# A helical minibinder on a cytoplasmic protein from Bacillales

The target is a cytoplasmic protein from Bacillales, or possibly one domain of it, and the starting design is a 91-residue helical minibinder.

Target sequence: MEQQMDQLYPAIAEHVLDMIPEDEWYEIYLYAEILDGSREVYFYFNTSENEDFIYSHDIPEEYNVSEKIYDDLLLELQEKFNELRKIFIENGQEPWTNLTLILRYPGKIKIHYDYEDVINSSISSTERQMIFEYQFLGLLPQNERNRKFVQDYVNSKNK

Starting design: NEKEEKIKRLLKFLKKIFEELFELIKEFSQEVKNAEKEFKEKESVSDEERKEFRKELENLFKHYGKRFRRLLFLFKQYSEELIEELEKEEK

Predicted starting complex, target first:
Amino acid sequence: MEQQMDQLYPAIAEHVLDMIPEDEWYEIYLYAEILDGSREVYFYFNTSENEDFIYSHDIPEEYNVSEKIYDDLLLELQEKFNELRKIFIENGQEPWTNLTLILRYPGKIKIHYDYEDVINSSISSTERQMIFEYQFLGLLPQNERNRKFVQDYVNSKNK
Amino acid sequence: NEKEEKIKRLLKFLKKIFEELFELIKEFSQEVKNAEKEFKEKESVSDEERKEFRKELENLFKHYGKRFRRLLFLFKQYSEELIEELEKEEK
């Protein structure tokens, strides 16, 4: 198990870096949610020159990159996270439902696995994205109801 | 049977996406209406106030645009998977 993950983590990091059309990346925060029949990955990155985060699905528009190229790379990245989940299953470990990957220049990687049932949760997928943005990027939703929701949620988890 | 279960899961995921899109559209529309109401309640509008209103709307479109793009990406992904499953012949 450990040897398989030692090979897969660098491959994931390299793939994410290949998706970013900037040489000066600095911080990357990635969310992956892998379930039976559902795969979702998105990430946020900044550069050494601009601390503001760019959302991964905005890359085609922000950098004038082909949508098809971006989509194909994203599907390959999703498959790598699916492989990571399969490693847990094949080794008799409880499979995670979602994870956070943090990559910091020049290549320090941290992964946090989470096992919460996201399918039967009262928290929507949009709300999970807002929680991720607040918890890891310090970004608050513009809508007041949503701001209170994410702040209350994160505060309750920290208790 | 496996095919039928996968189609059911994909349809369930698509339904959830539409539900979330509906809620986002309602929320976005209300936020735009709120911003417009606050701007129009001013008796006179300076050039600086016009710039602030434009900036507020641009930020609003940016935030909701991100939410819409994520859900539309998922819609495209699940729709393509559904089409592929429907094209398969049963064995």
């Amino acid at each position: 198990m450990e040897q398989q993950m030692d090979q897969l983590y660098p491959a994931i990091a390299e793939h994410v870096l290949d998706m970013i059309p900037e040489d000066e990346w600095y911080e990357i925060y990635l969310y992956a949610e892998i379930l039976d029949g559902s795969r979702e990955v998105y990430f946020y990155f900044n550069t050494s020159e601009n601390e503001d985060f760019i959302y991964s699905h905005d890359i085609p528009e922000e950098y004038n990159v082909s949508e098809k190229i971006y989509d194909d790379l994203l599907l390959e990245l999703q498959e790598k996270f699916n492989e990571l989940r399969k490693i847990f299953i094949e080794n008799g470990q409880e499979p995670w439902t979602n994870l956070t990957l943090i990559l910091r220049y020049p290549g320090k990687i941290k992964i946090h696995y989470d096992y919460e049932d996201v399918i039967n949760s009262s928290i929507s997928s949009t709300e999970r994205q807002m929680i991720f943005e607040y918890q890891f990027l310090g970004l608050l939703p513009q809508n007041e109801r949503n701001r209170k929701f994410v702040q209350d949620y994160v505060n309750s988890k920290n208790k | 049977n496996e095919k039928e279960e996968k189609i059911k899961r994909l349809l369930k995921f698509l339904k959830k996406i539409f539900e979330e899109l509906f809620e986002l559209i309602k929320e976005f529309s209300q936020e735009v209406k709120n911003a417009e109401k606050e701007f129009k309640e001013k008796e006179s509008v300076s050039d600086e106030e016009r710039k602030e209103f434009r900036k507020e709307l641009e930020n609003l479109f940016k935030h909701y645009g991100k939410r819409f793009r994520r859900l539309l990406f998922l819609f495209k992904q699940y729709s393509e998977e559904l089409i592929e499953e429907l094209e398969k012949e049963e064995k």

All structures and binding outcomes here are predicted by computation, and none has been measured.

The binder's second helix makes most of the contact. Its Lys66, Arg67, Arg69, Arg70 and Lys76 face the target's acidic Glu133, Asp58, Glu61, Glu40 and Asp71, while its Phe73 rests against the target's His57, Asp71 and Leu74. From the first helix, Glu20 hydrogen-bonds to the target's Ser125 and Thr126, and Glu31 to the target's Asn143. Each variant adds one mutation to the working design, the best so far.

## The Asn143 edge and the surface around Glu40

Tyr64Leu, on the second helix, is predicted to weaken binding. The tyrosine only grazes the target's Asn143, and leucine has no lasting contact with the target. The binder's Glu31 also loses its packing against Asn143, so the ring may help by supporting this edge of the interface. Tyr64 stays.

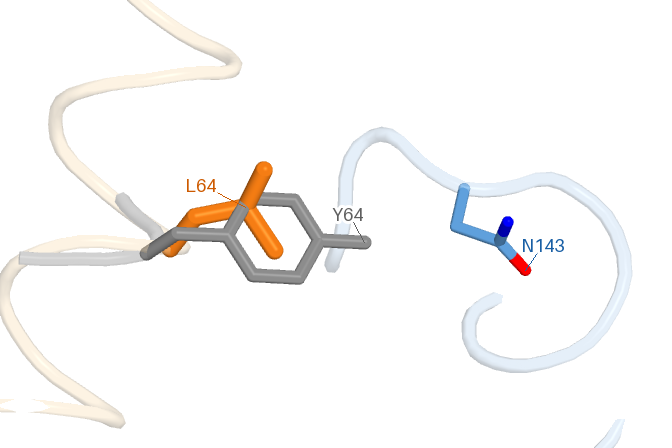
Tyr64Leu near the target's Asn143, with the old side chain in gray, the new one in orange and target residues in blue. Only one of the repeated predictions is pictured each time, with dashes for its possible hydrogen bonds; the text counts only contacts that most of the models share.

Arg70His is disfavored by the calculation. On the second helix, arginine forms a salt bridge with the target's Glu40, hydrogen-bonds to Ser125 and lies against Tyr42 and Gln129. Histidine keeps these partners and adds a hydrogen bond to the target's Tyr55, but the salt bridge becomes a hydrogen bond. A shorter, mostly neutral side chain probably cannot replace the charge pairing, and Arg70 is retained.

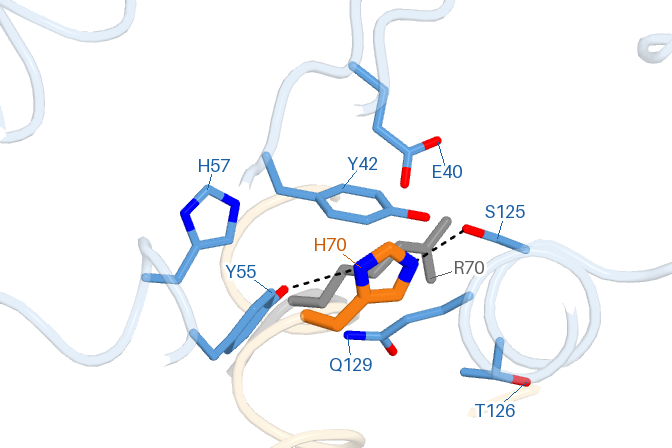
Arg70His among the target's Glu40, Tyr42, Tyr55, Ser125 and Gln129.

With Leu74Phe, further along that helix, predicted affinity is much lower. The binder's leucine sits against the target's Glu40. With phenylalanine the binder adopts a different pose, in which the ring meets the target's own Leu74, Leu75 and Gln78. The ring may be too bulky for the original arrangement, and the starting design remains the working design.

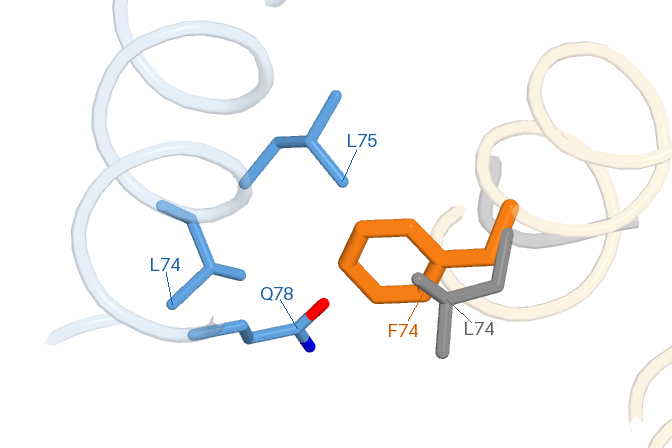
Leu74Phe beside the target's Leu74, Leu75 and Gln78, with the old binder superimposed on the new pose.

## Around Glu133 and Asn143

Lys66Arg is predicted to strengthen binding. Both side chains reach from the second helix to lie against the target's Tyr55 and form a salt bridge with Glu133. Nearby, the binder's His63 gains contact with the target's Met130 and Pro141, and its Arg67 with Thr126, although some packing is lost at the target's Ser124 and Ser38. The broad, flat guanidinium group may suit the tyrosine and carboxylate better, seating this part of the helix more closely. Arg66 enters the working design.

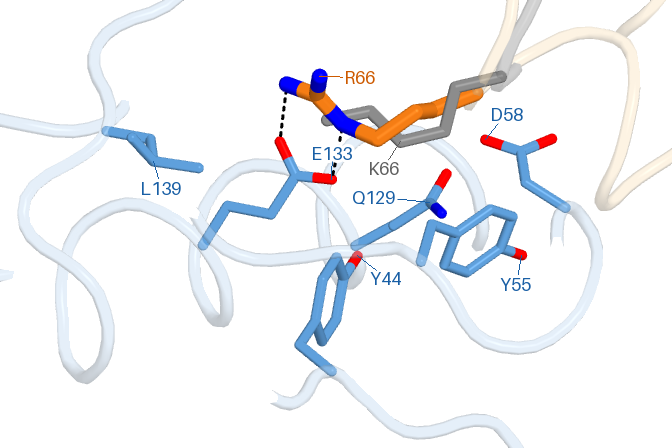
Lys66Arg with the target's Tyr55 and Glu133 and their neighbors.

Glu31Arg, on the first helix, lowers predicted affinity. Glutamate rests against the target's Asn143 and hydrogen-bonds to it, whereas arginine merely brushes Gln142 and Asn143. Losing a hydrogen-bond acceptor here is a plausible cause, and contacts gained elsewhere evidently do not compensate. The working design keeps Glu31.

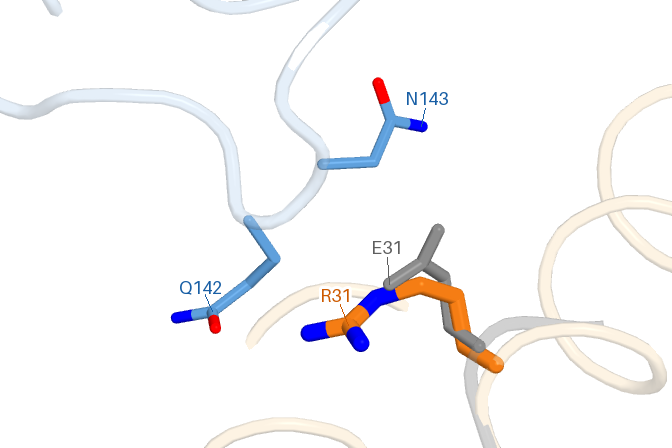
Glu31Arg beside the target's Gln142 and Asn143.

The calculation favors Arg67Trp, on the second helix. Arginine lies across the target's Thr126, Gln129 and Met130, with a hydrogen bond to Gln129 and a salt bridge to Glu133. Tryptophan covers the same surface, extends to Pro141 and hydrogen-bonds to Glu133. The binder's His63 trades its packing against Met130 and Pro141 for a hydrogen bond to the target's Leu140 backbone. Indole probably suits this partly nonpolar patch because it offers a broad face while still supplying an NH to the carboxylate. Trp67 joins Arg66 in the working design.

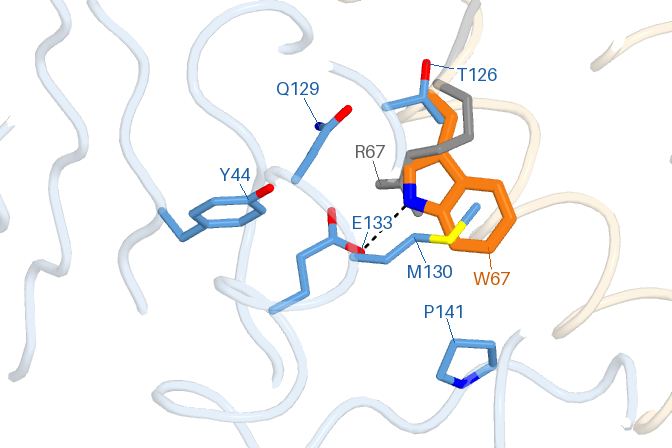
Arg67Trp against the target's Thr126, Gln129, Met130, Glu133 and Pro141.

Glu31Asp leaves predicted affinity essentially unchanged. Aspartate preserves both the hydrogen bond and the packing with the target's Asn143. Taken with the arginine result, this suggests that the carboxylate matters more than its exact reach. Glu31 is kept.

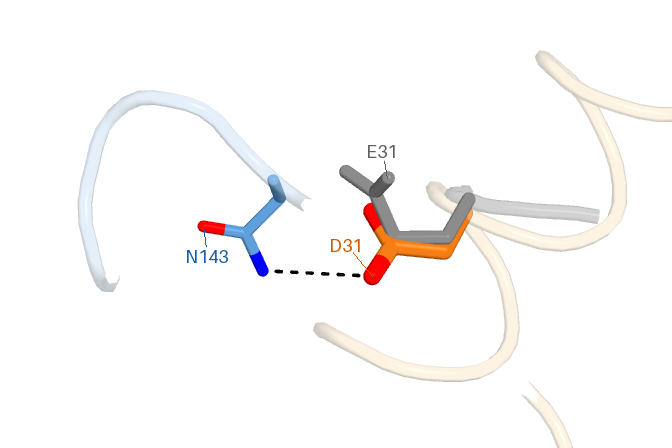
Glu31Asp next to the target's Asn143.

## The Asp58 patch and the flanking loops

Arg69Lys is neither favored nor disfavored by the calculation. From the second helix, either residue runs along the target's Tyr55 and His57 and forms salt bridges with Asp58 and Glu61. A long, positive side chain seems sufficient, so this site lacks the preference for arginine seen at binder position 66. Arg69 remains.

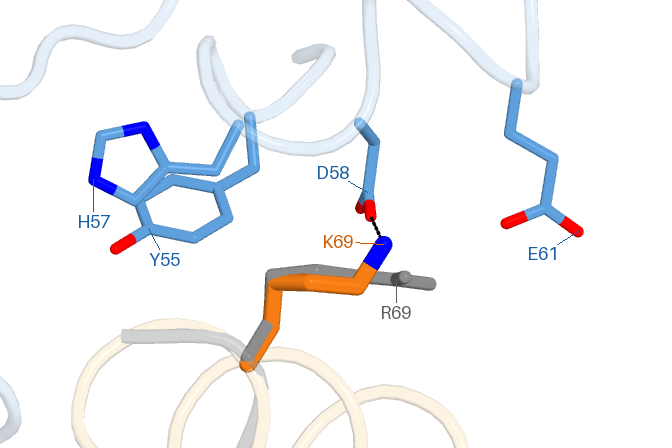
Arg69Lys with the target's Tyr55, His57, Asp58 and Glu61.

For Arg9Lys, on the first helix, predicted binding is about the same. Arginine just skims the target's Gly37, while lysine forms a salt bridge with Asp36. An ion pair at the rim may gain little over interaction with water, and the mutation is not carried forward.

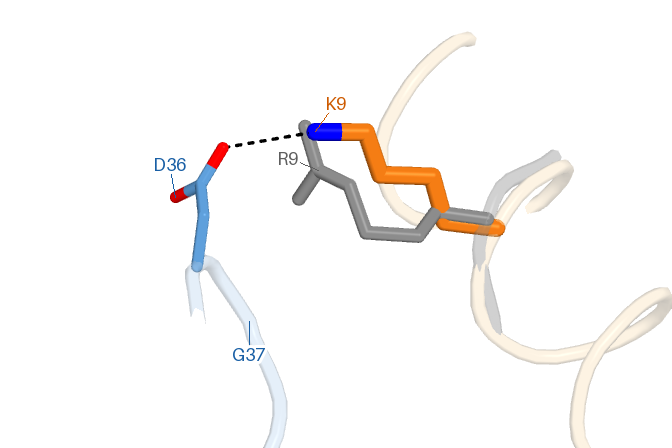
Arg9Lys near the target's Asp36 and Gly37.

Glu56Tyr makes no appreciable difference to predicted affinity. This second-helix position has a backbone hydrogen bond with the target's Gln142, which persists when tyrosine adds its ring against the same residue. The extra contact may be too exposed to contribute much. Glu56 stays.

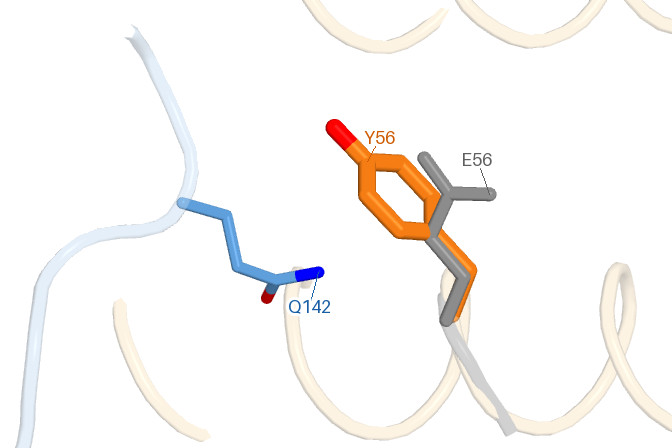
Glu56Tyr beside the target's Gln142.

## The surface from Asp71 to Gln78

Phe73Tyr, on the second helix, is predicted to bind much as the working design does. Both rings nestle against the target's His57, Tyr70, Asp71 and Leu74, and the new hydroxyl hydrogen-bonds to Asp71. That bond may only repay the cost of taking water away from the two groups, leaving the shared ring as the useful feature. Phe73 is retained.

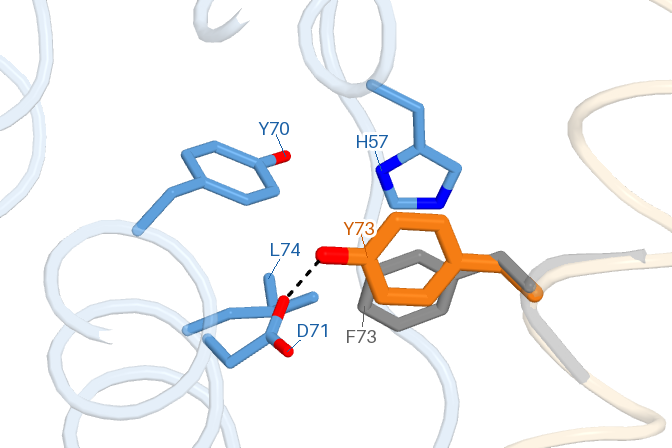
Phe73Tyr against the target's His57, Tyr70, Asp71 and Leu74.

The calculation is indifferent to Gln77Tyr, a turn further along. Glutamine hydrogen-bonds to the target's Arg39 backbone and to Gln78. Tyrosine keeps the backbone bond, gives up Gln78 and leans on Ser38 and Arg39, while the binder's Phe73 loses contact with the target's Asp71. Gains and losses appear to balance, and Gln77 stays.

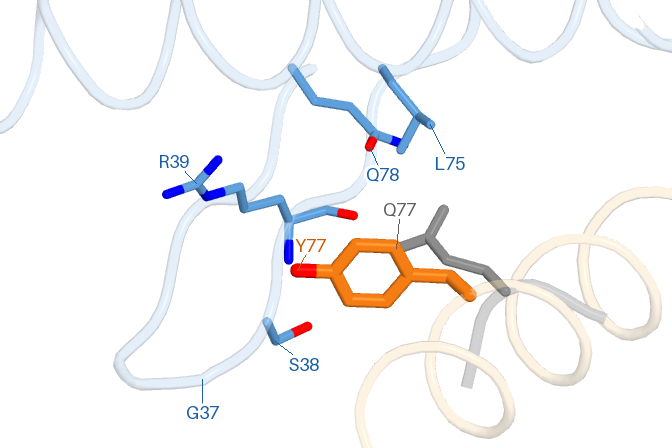
Gln77Tyr with the target's Ser38, Arg39 and Gln78 and their neighbors.

## The first helix, Ser38 and Gln142

Glu23Gln has no clear effect on predicted binding. Neither side chain makes a persistent contact with the target from this first-helix position, which probably explains why removing the charge matters so little. The working design is unchanged.

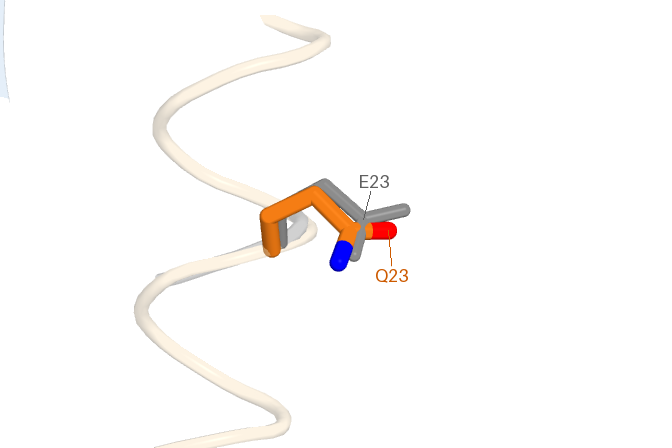
Glu23Gln, with no target residue close enough to be drawn.

With Tyr78His, on the second helix, predicted affinity holds roughly steady. Tyrosine hydrogen-bonds to the target's Ser38, whereas histidine simply rests against it. That particular bond seems dispensable, but the exchange offers no advantage, so Tyr78 remains.

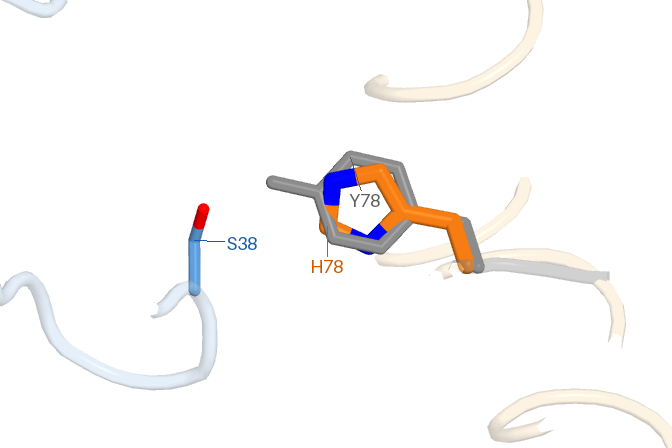
Tyr78His beside the target's Ser38.

Glu56Asn is neutral in the calculation. The backbone hydrogen bond with the target's Gln142 survives, as it does with tyrosine. Acidic, aromatic and amide side chains all behave alike here, as expected of a main-chain contact. The mutation is not adopted.

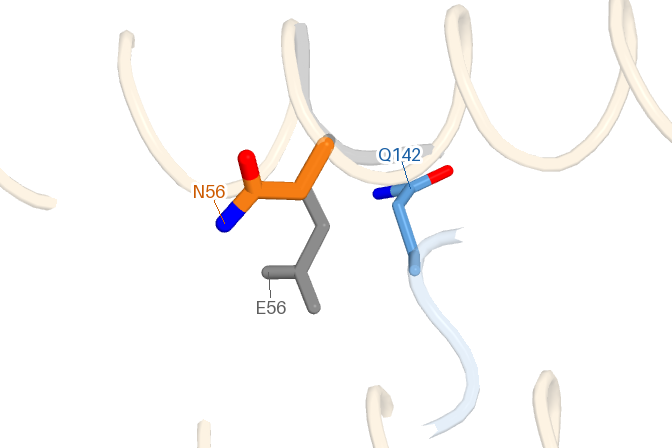
Glu56Asn next to the target's Gln142.

## What the target wants from a binder

The best design overall carries Lys66Arg and Arg67Trp. Its predicted affinity is higher than that of the starting design, and its interface is modelled with confidence.

Final design: NEKEEKIKRLLKFLKKIFEELFELIKEFSQEVKNAEKEFKEKESVSDEERKEFRKELENLFKHYGRWFRRLLFLFKQYSEELIEELEKEEK

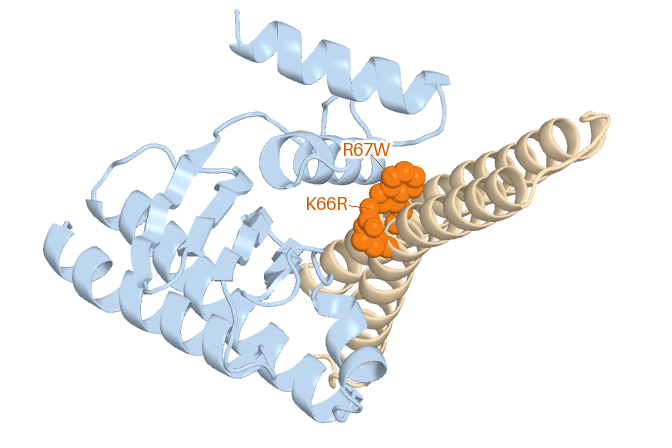
The final complex, with the target in pale blue, the binder in pale orange and the side chains at mutated positions 66 and 67 as orange spheres.

The predictions favor a second helix that combines positive charges with well-placed aromatic rings. Binder position 66 prefers arginine against the target's Tyr55 and Glu133, and position 67 prefers tryptophan, which covers Met130 and Pro141 while hydrogen-bonding to Glu133. Position 70 does better with arginine than histidine opposite the target's Glu40. Either arginine or lysine serves at position 69, and either phenylalanine or tyrosine at 73.

On the first helix, the predictions favor an acidic residue at position 31, facing the target's Asn143. The binder's Glu20, Glu27 and Lys76 also make polar contacts in the final model, but their contribution is untested. Positions 9, 23, 56, 77 and 78 tolerate the mutations tried, and new contacts there bring no clear predicted gain.

The calculations argue against reversing the charge at binder position 31, trimming Tyr64 to leucine and, most strongly, enlarging the binder's Leu74 to phenylalanine, which changes how the binder sits on the target.